The target was a bacterial spermidine N(1)-acetyltransferase.

Target sequence: MKKVLETDRLLLRELTVEDADNFYKLNENPNVIRYTGDSPFEDIQEAYTFLQNYKDYEVNGYGRWAVIDRSSHEFLGWCGLKYDRSKDETDIGFRFFEEHWNNGLATESAAACLKYGFEKLNLKKIIGRAMSDNIASIMVLQKLGLTFDKEFDFDGHKGFIYTIQKNR

Starting nanobody, numbered sequentially rather than by an antibody scheme: QVQLQESGGGLVEAGGSLRLSCLGSGLTSSILVMGWFRQAPGKEREFVASINPVIDQTNYADSVKGRFTISRDNAKNTVYLQMSSLKPEDTAVYYCAGLLASDEVVWGQGTQVTVSS

The predicted pose of the binder on its target:
Amino acid sequence: MKKVLETDRLLLRELTVEDADNFYKLNENPNVIRYTGDSPFEDIQEAYTFLQNYKDYEVNGYGRWAVIDRSSHEFLGWCGLKYDRSKDETDIGFRFFEEHWNNGLATESAAACLKYGFEKLNLKKIIGRAMSDNIASIMVLQKLGLTFDKEFDFDGHKGFIYTIQKNR
Amino acid sequence: QVQLQESGGGLVEAGGSLRLSCLGSGLTSSILVMGWFRQAPGKEREFVASINPVIDQTNYADSVKGRFTISRDNAKNTVYLQMSSLKPEDTAVYYCAGLLASDEVVWGQGTQVTVSS
């Protein structure tokens, strides 16, 4: 287990292949993936292979992190930062089991990831992407202080990019 | 426990103006971002404008930028959408939404805006 950060309720750590069952189940729910552009994994082995091949931590020094309840040790979802080398951009993203929605976990985890990105990783700008009809994600990004930047094509759907800069 | 109520919709000629109001009641201190969304017949609900009063930040969809202004009166627990230079494509049901500390979105009932050519 490689710990990245903690919040009041949460531990964020690197994903490992031991998370394959949870990662498969998280992405199996059509409501969870509705606005992501992703397909569900075919089976747990495909999720395992995805995690086995996840090299962002080694290559970039950061990535998407498992979000763990500090008291129950339950896997709640993931939140973190993803570098896109082709655009030289880092985004914030999150995904939680549906039964854990509406508990402030997206805000709590993403705020901590933004602070970590600016303070520990010395990033200058972080973006958020959302499909234009993903109202909950859009409003969470606005709550975190990201501002509207532009429209873009989100896998054939209208999408928005929001941005936040490191404070001077 | 948190309730939102829109008002101010109606019929207006193209080029005209309307002011929508969204009154919050109940535990309104839990609302951290307020926004306006709209839904035209046969279309999905879309973002129009939002205000985050903690950081004094507003956001607008490109389609309304420069024509619509969102504002807030904290003493009245009310958010306004001042709409000007209205176009027939602005015809929709306008919904007020609030994002709670829990990241739950609460919705009003909607108010119809119809812009005639």
């Amino acid at each position: 287990m490689k710990k990245v950060l903690e919040t009041d309720r949460l531990l964020l750590r690197e994903l490992t292949v031991e998370d394959a069952d949870n990662f498969y189940k998280l992405n199996e729910n059509p409501n969870v993936i509705r606005y992501t552009g992703d397909s569900p994994f075919e089976d747990i082995q495909e999720a395992y292979t995805f995690l086995q091949n996840y090299k962002d931590y080694e290559v970039n020094g950061y990535g998407r992190w498992a979000v763990i309840d500090r008291s129950s040790h339950e896997f709640l979802g993931w939140c973190g930062l993803k570098y896109d080398r082709s655009k030289d951009e880092t985004d914030i993203g999150f995904r939680f089991f549906e039964e854990h929605w509406n508990n402030g976990l997206a805000t709590e985890s993403a705020a901590a990831c933004l602070k970590y990105g600016f303070e520990k990783l010395n990033l200058k700008k972080i973006i958020g992407r959302a499909m234009s009809d993903n109202i909950a994600s859009i409003m969470v990004l606005q709550k975190l202080g990201l501002t509207f930047d532009k429209e873009f094509d989100f896998d054939g759907h209208k999408g928005f990019i929001y941005t936040i800069q490191k404070n001077r | 426990q948190v309730q939102l109520q829109e008002s101010g919709g109606g019929l207006v000629e193209a080029g005209g103006s309307l002011r929508l109001s969204c009154l919050g009641s109940g535990l309104t201190s839990s609302i951290l971002v307020m926004g306006w969304f709209r839904q035209a017949p046969g279309k999905e609900r879309e973002f129009v404008a939002s205000i985050n009063p903690v950081i004094d930040q507003t956001n607008y969809a490109d389609s309304v930028k420069g024509r619509f202004t969102i504002s807030r009166d904290n003493a009245k627990n009310t958010v306004y959408l001042q709409m000007s230079s209205l176009k027939p494509e602005d015809t929709a049901v306008y919904y007020c939404a609030g994002l709670l500390a829990s990241d739950e979105v609460v919705w009003g009932q909607g108010t119809q805006v119809t812009v005639s050519s």

All structures and binding outcomes here were predicted by computer, and none was measured.

Trial 1 applied S30R/A101D to the starting binder. S30 in CDR1 had no lasting contact with the target, while A101 in CDR3 hydrogen-bonded through its backbone to target K143. The variant was predicted to bind better and became the incumbent, the design on which later mutations were made. R30 stayed off the target and D101 kept the backbone bond. A negative charge near the lysine may have helped, but the contacts were unchanged and neither mutation was tested alone.

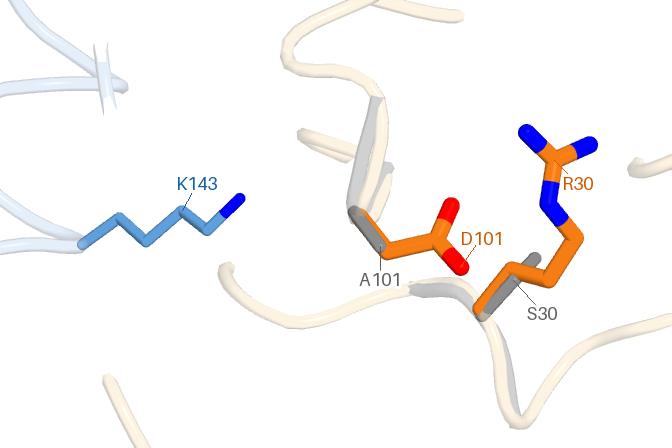
S30R/A101D with target K143, showing old side chains in gray, new ones in orange and target residues in blue. Here and below, any dashes link polar atoms that lie close in one sampled model; only those that persist from model to model count as bonds in the text.

Trial 2 made S102N in CDR3. The serine rested against target N102 and formed backbone-to-backbone hydrogen bonds with target N103 and G104. Predicted binding was about the same, and the incumbent stood. The asparagine kept those interactions, touched target N103 and added a hydrogen bond to the backbone of target N102. The hold on this target loop probably came mostly from the main chain, which either residue could supply.

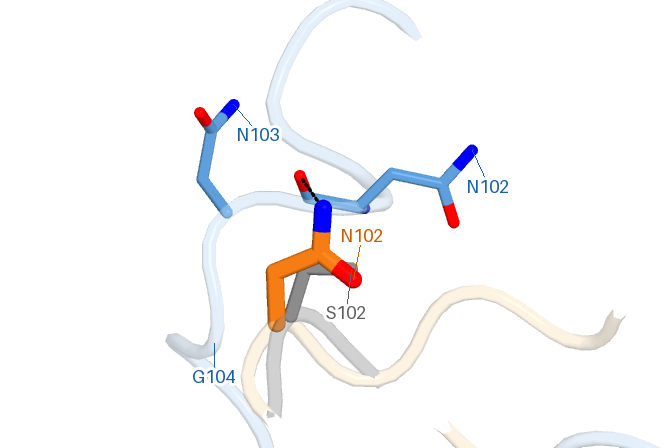
S102N beside target N102, N103 and G104.

Trial 3 made I55L in CDR2, where the isoleucine only grazed target G145. This design was predicted to bind better, and L55 was carried forward. The leucine brushed target K143, L144 and G145. Its different branching may have suited the end of the target helix, though such light contacts offered little explanation.

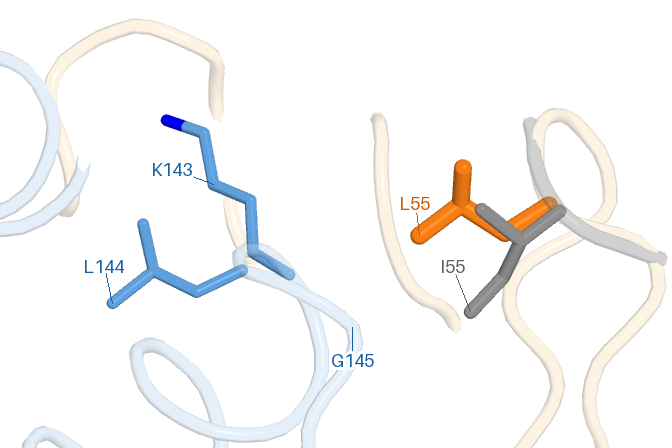
I55L with target K143, L144 and G145.

Trial 4 tried S102N again, now alongside L55. The serine still lay against target N102 and paired with the backbone of target N103 and G104. The prediction hardly moved, so S102 stayed. The asparagine made the same extra contacts as before, which suggested that an added hydrogen bond here did little more than repay the cost of displacing water.

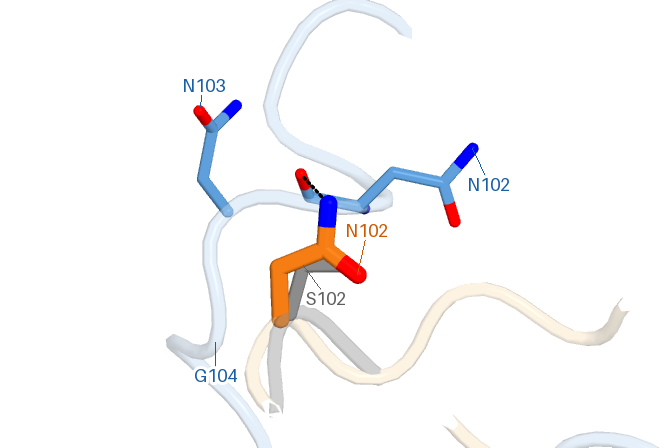
S102N in the L55 background, with target N102, N103 and G104.

Trial 5 made D103S in CDR3. The aspartate sat against target G104 and V140, hydrogen-bonded to the backbone and side chain of target T107, and formed a salt bridge with target K143. The mutant was predicted to bind far worse and was dropped. No reliable bound arrangement emerged, so its contacts could not be read. Serine, shorter and neutral, probably could not link the start of the T107 helix to the lysine as the carboxylate had.

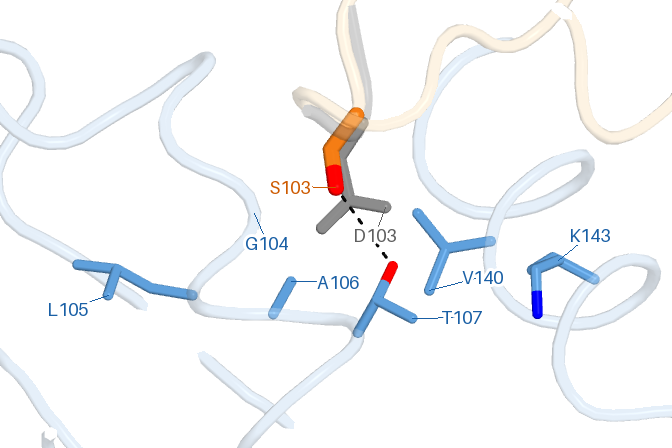
D103S among target G104, L105, A106, T107, V140 and K143.

Trial 6 made D103N, exchanging the carboxylate that engaged target T107 and K143 for an amide of similar size. Predicted binding was far worse, and D103 remained. The asparagine still touched target G104 and V140 and hydrogen-bonded to target T107 and the A106 backbone, but the salt bridge was gone. Binder L100 and D101 also lost their backbone bonds to target K143, and binder Q57 left target T147, while binder F47 gained contact with target Q142. Shape and hydrogen bonding were apparently not enough: the charge seemed to hold the lysine where the CDR3 backbone could reach it.

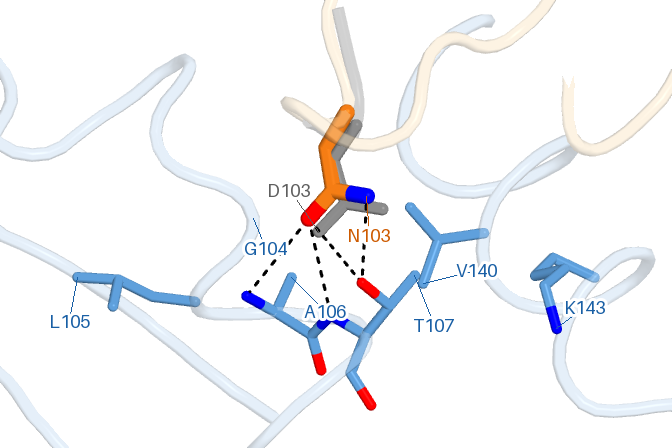
D103N among target G104, L105, A106, T107, V140 and K143.

Trial 7 introduced L32K/P53L. L32 in CDR1 leaned on target K143, and P53 in CDR2 had no persistent partner on the target. The pair was predicted to bind better, and both mutations joined the incumbent. K32 still lay against target K143 despite their like charges, and L53 remained out of contact. The contacts did not explain the gain, which could not be assigned to either mutation.

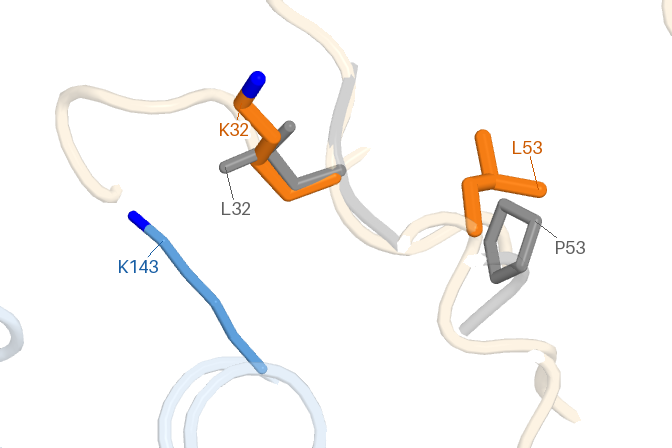
L32K/P53L with target K143.

Trial 8 introduced L55N/G98P. L55 lightly touched target G145, and G98 in CDR3 just reached target M139. The result was predicted to bind worse and was set aside. N55 made no steady contact, and P98 only skimmed the methionine. Binder A97 lost its packing against target M139, while binder F47 picked up target Q142. Proline may have distorted the base of CDR3, or the loss of the leucine may have been responsible.

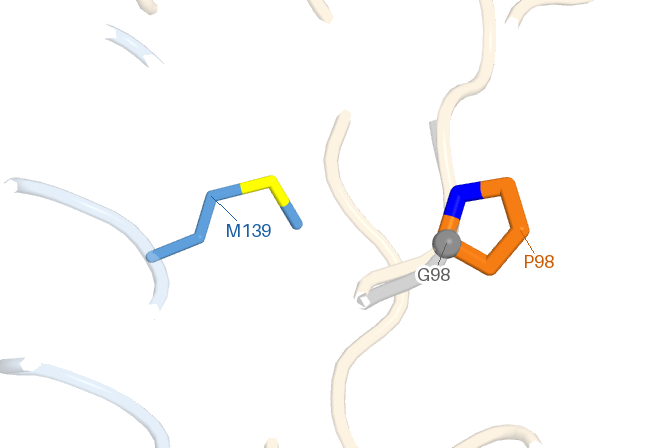
G98P next to target M139.

Trial 9 introduced Q57E/D103I. Q57 in CDR2 lay along target G145 and T147 and hydrogen-bonded to the G145 backbone. D103 held its bonds to target A106 and T107 and its salt bridge to target K143. This variant was predicted to bind far worse, leaving the incumbent in place. It could not be placed on the target with confidence. A hydrocarbon in the carboxylate's polar site was the likely cause, given the earlier single mutations at 103, although Q57E may have contributed.

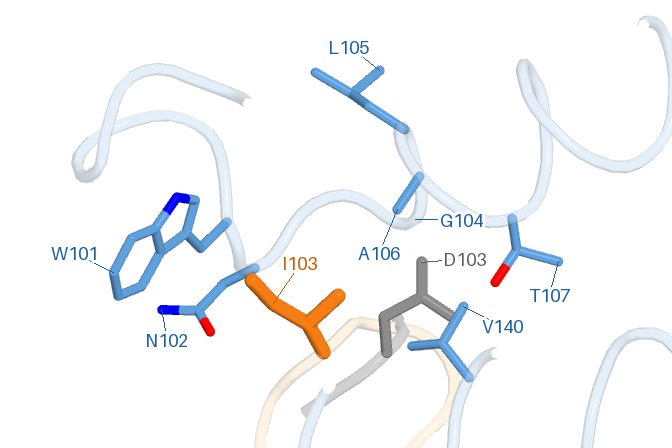
D103I with target W101, N102, G104, L105, A106, T107 and V140.

Trial 10 made D103V alone, replacing the aspartate that bridged target T107 and K143 and rested on target G104 and V140. Binding was predicted to be far worse, and the valine was discarded. There was no dependable complex to inspect. Valine offered neither a charge nor side-chain hydrogen bonds, and any hydrophobic contact with target V140 was presumably a poor substitute.

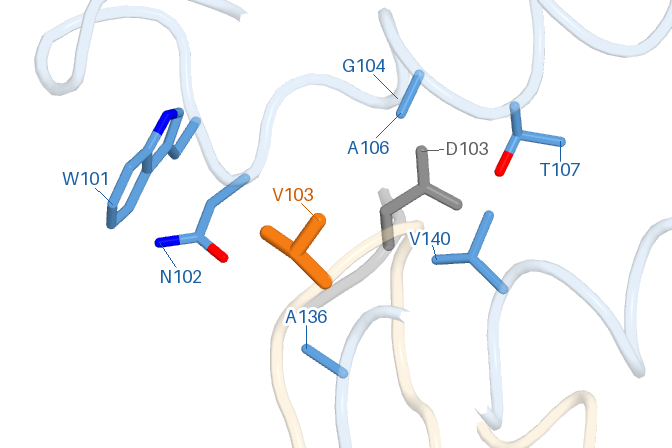
D103V with target W101, N102, G104, A106, T107, A136 and V140.

Trial 11 made V105F in CDR3, where the valine nestled against target A136 and M139. The mutant was predicted to bind worse, so V105 was retained. The phenylalanine kept those neighbours and also reached target I135. Wider contact did not mean a better fit, perhaps because the ring was too bulky to sit comfortably against the helix.

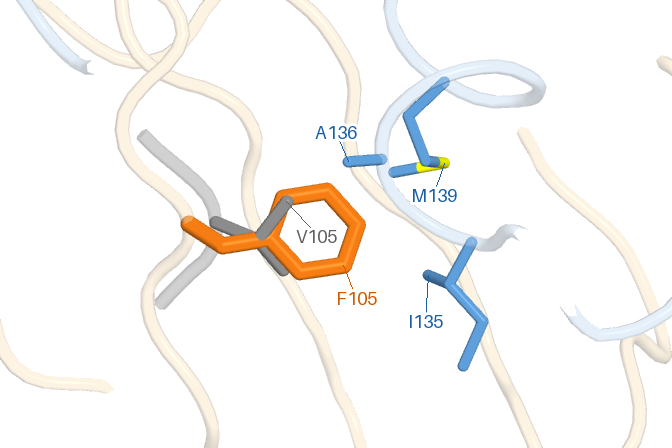
V105F against target I135, A136 and M139.

Trial 12 introduced G98L/D101T in CDR3. G98 had marginal contact with target M139, and D101 bonded through its backbone to target K143. Predicted binding worsened, and neither mutation was kept. L98 still hardly met the methionine and T101 preserved the backbone bond, so the contacts gave no clear reason. Losing glycine's conformational freedom or the negative charge near the lysine could each have mattered.

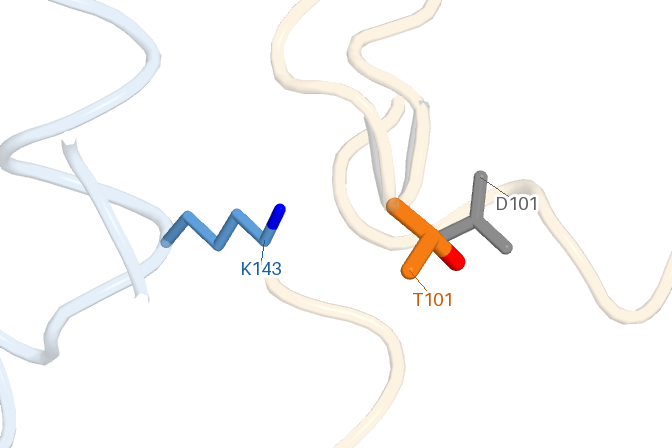
D101T with target K143.

Trial 13 applied G98Y/D101G to the same glycine near target M139 and the same aspartate bonded to target K143. This pair was predicted to bind far worse and was rejected. Y98 only grazed the methionine, and G101 kept the backbone bond. With the contacts unchanged, the cost may have arisen within CDR3, from a ring crowding its base or from a flexible, uncharged glycine at 101.

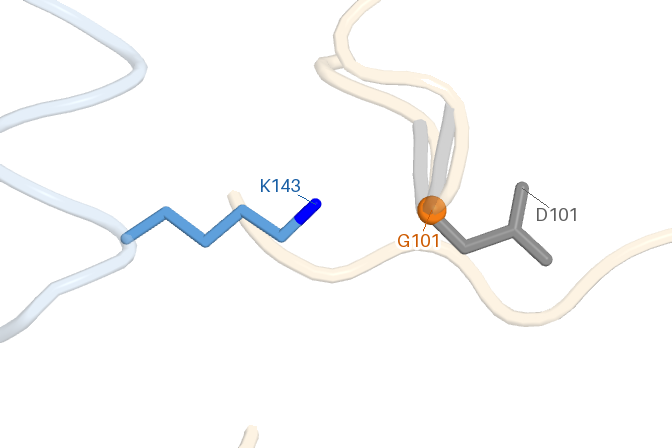
D101G with target K143.

Trial 14 made V33A in CDR1. The valine fitted against M139, Q142 and K143 on the target helix. With alanine, the design was predicted to bind far worse, and V33 stayed. A33 retained only a faint touch on target M139. Trimming the valine's methyl groups probably left a gap in the middle of the interface.

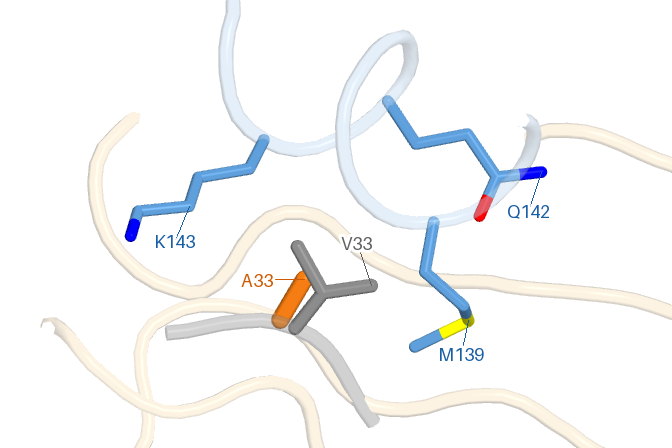
V33A facing target M139, Q142 and K143.

Trial 15 introduced G35D/G98L, replacing glycines in CDR1 and CDR3 that each just reached target M139. The variant was predicted to bind worse than the incumbent and was not kept. D35 pressed against target M139 and hydrogen-bonded to target Q142, which binder S50 now also packed against, while L98 remained marginal. However, binder V33 and F37 lost their packing with target M139, and binder K32 lost it with target K143. The new side chains seemed to displace useful nonpolar contacts, though their effects could not be separated.

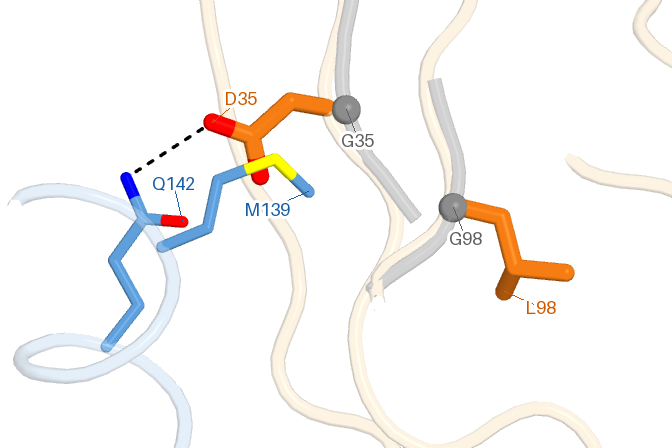
G35D/G98L with target M139 and Q142.

Trial 16 made Q57T, changing the glutamine that hydrogen-bonded to the backbone of target G145 and lay against target G145 and T147. Predicted binding was essentially unchanged, and the incumbent kept Q57. The shorter threonine had no stable contact with the target, which implied that the glutamine's interactions contributed little overall.

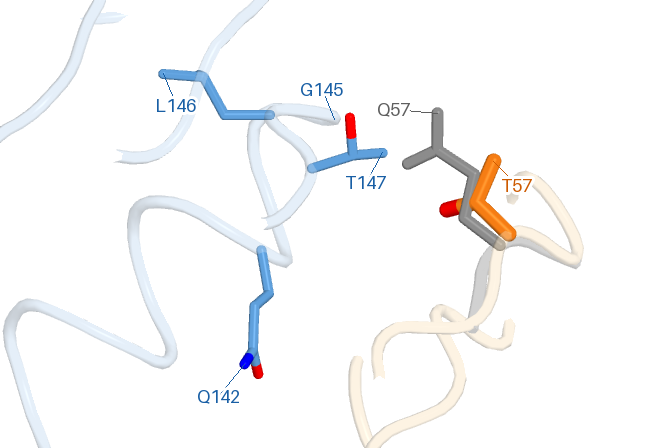
Q57T near target Q142, G145, L146 and T147.

Trial 17 introduced R30S/D56G, restoring the original serine in CDR1 and removing a side chain in CDR2. Neither R30 nor D56 had a regular contact with the target. The design was predicted to bind about as well as the incumbent, which remained in place. S30 and G56 were likewise out of contact. This hinted that R30 mattered little in trial 1, but the accompanying D56G left the point unsettled.

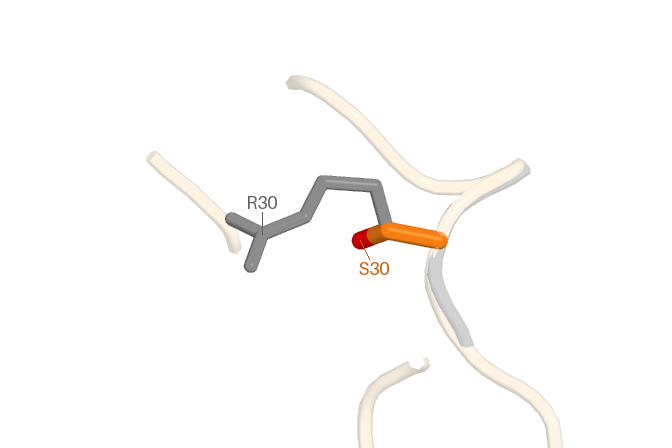
R30S, with no target residue near enough to be drawn.

The best design overall was the incumbent from trial 7, carrying S30R/L32K/P53L/I55L/A101D. It was predicted to bind far better than the starting nanobody, and its interface was modelled with confidence.

Final sequence: QVQLQESGGGLVEAGGSLRLSCLGSGLTSRIKVMGWFRQAPGKEREFVASINLVLDQTNYADSVKGRFTISRDNAKNTVYLQMSSLKPEDTAVYYCAGLLDSDEVVWGQGTQVTVSS

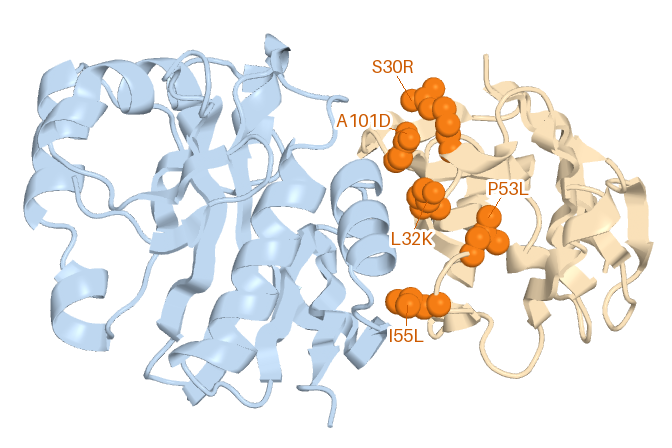
The whole final complex, with the target in pale blue, the binder in pale orange and the side chains that differ from the start as orange spheres.

Above all, the predictions favored an aspartate at binder position 103, hydrogen-bonded to target A106 and T107 and salt-bridged to target K143. Every replacement tried there was predicted to bind far worse, even asparagine. Around it, the backbone of binder residues 100 and 101 held target K143, and that of residue 102 paired with target N103 and G104, with serine or asparagine serving about equally.

They also favored closely fitted nonpolar side chains against the target helix around M139. Valine was preferred to alanine at binder position 33 and to phenylalanine at 105. Binder F37, A97, L99 and W107 completed that surface, and binder S50, N52 and N59 added hydrogen bonds nearby, though none of these was varied. At the binder's rim, leucine was preferred to isoleucine at 55, while the contacts of Q57 appeared dispensable. S30R/A101D and L32K/P53L were supported only as pairs.

The predictions argued against neutralizing binder position 103, shrinking 33 or putting a bulky ring at 105. More tentatively, they favored keeping the binder's glycines at 35 and 98, since every variant that replaced them was predicted to bind worse, although always with two mutations made together.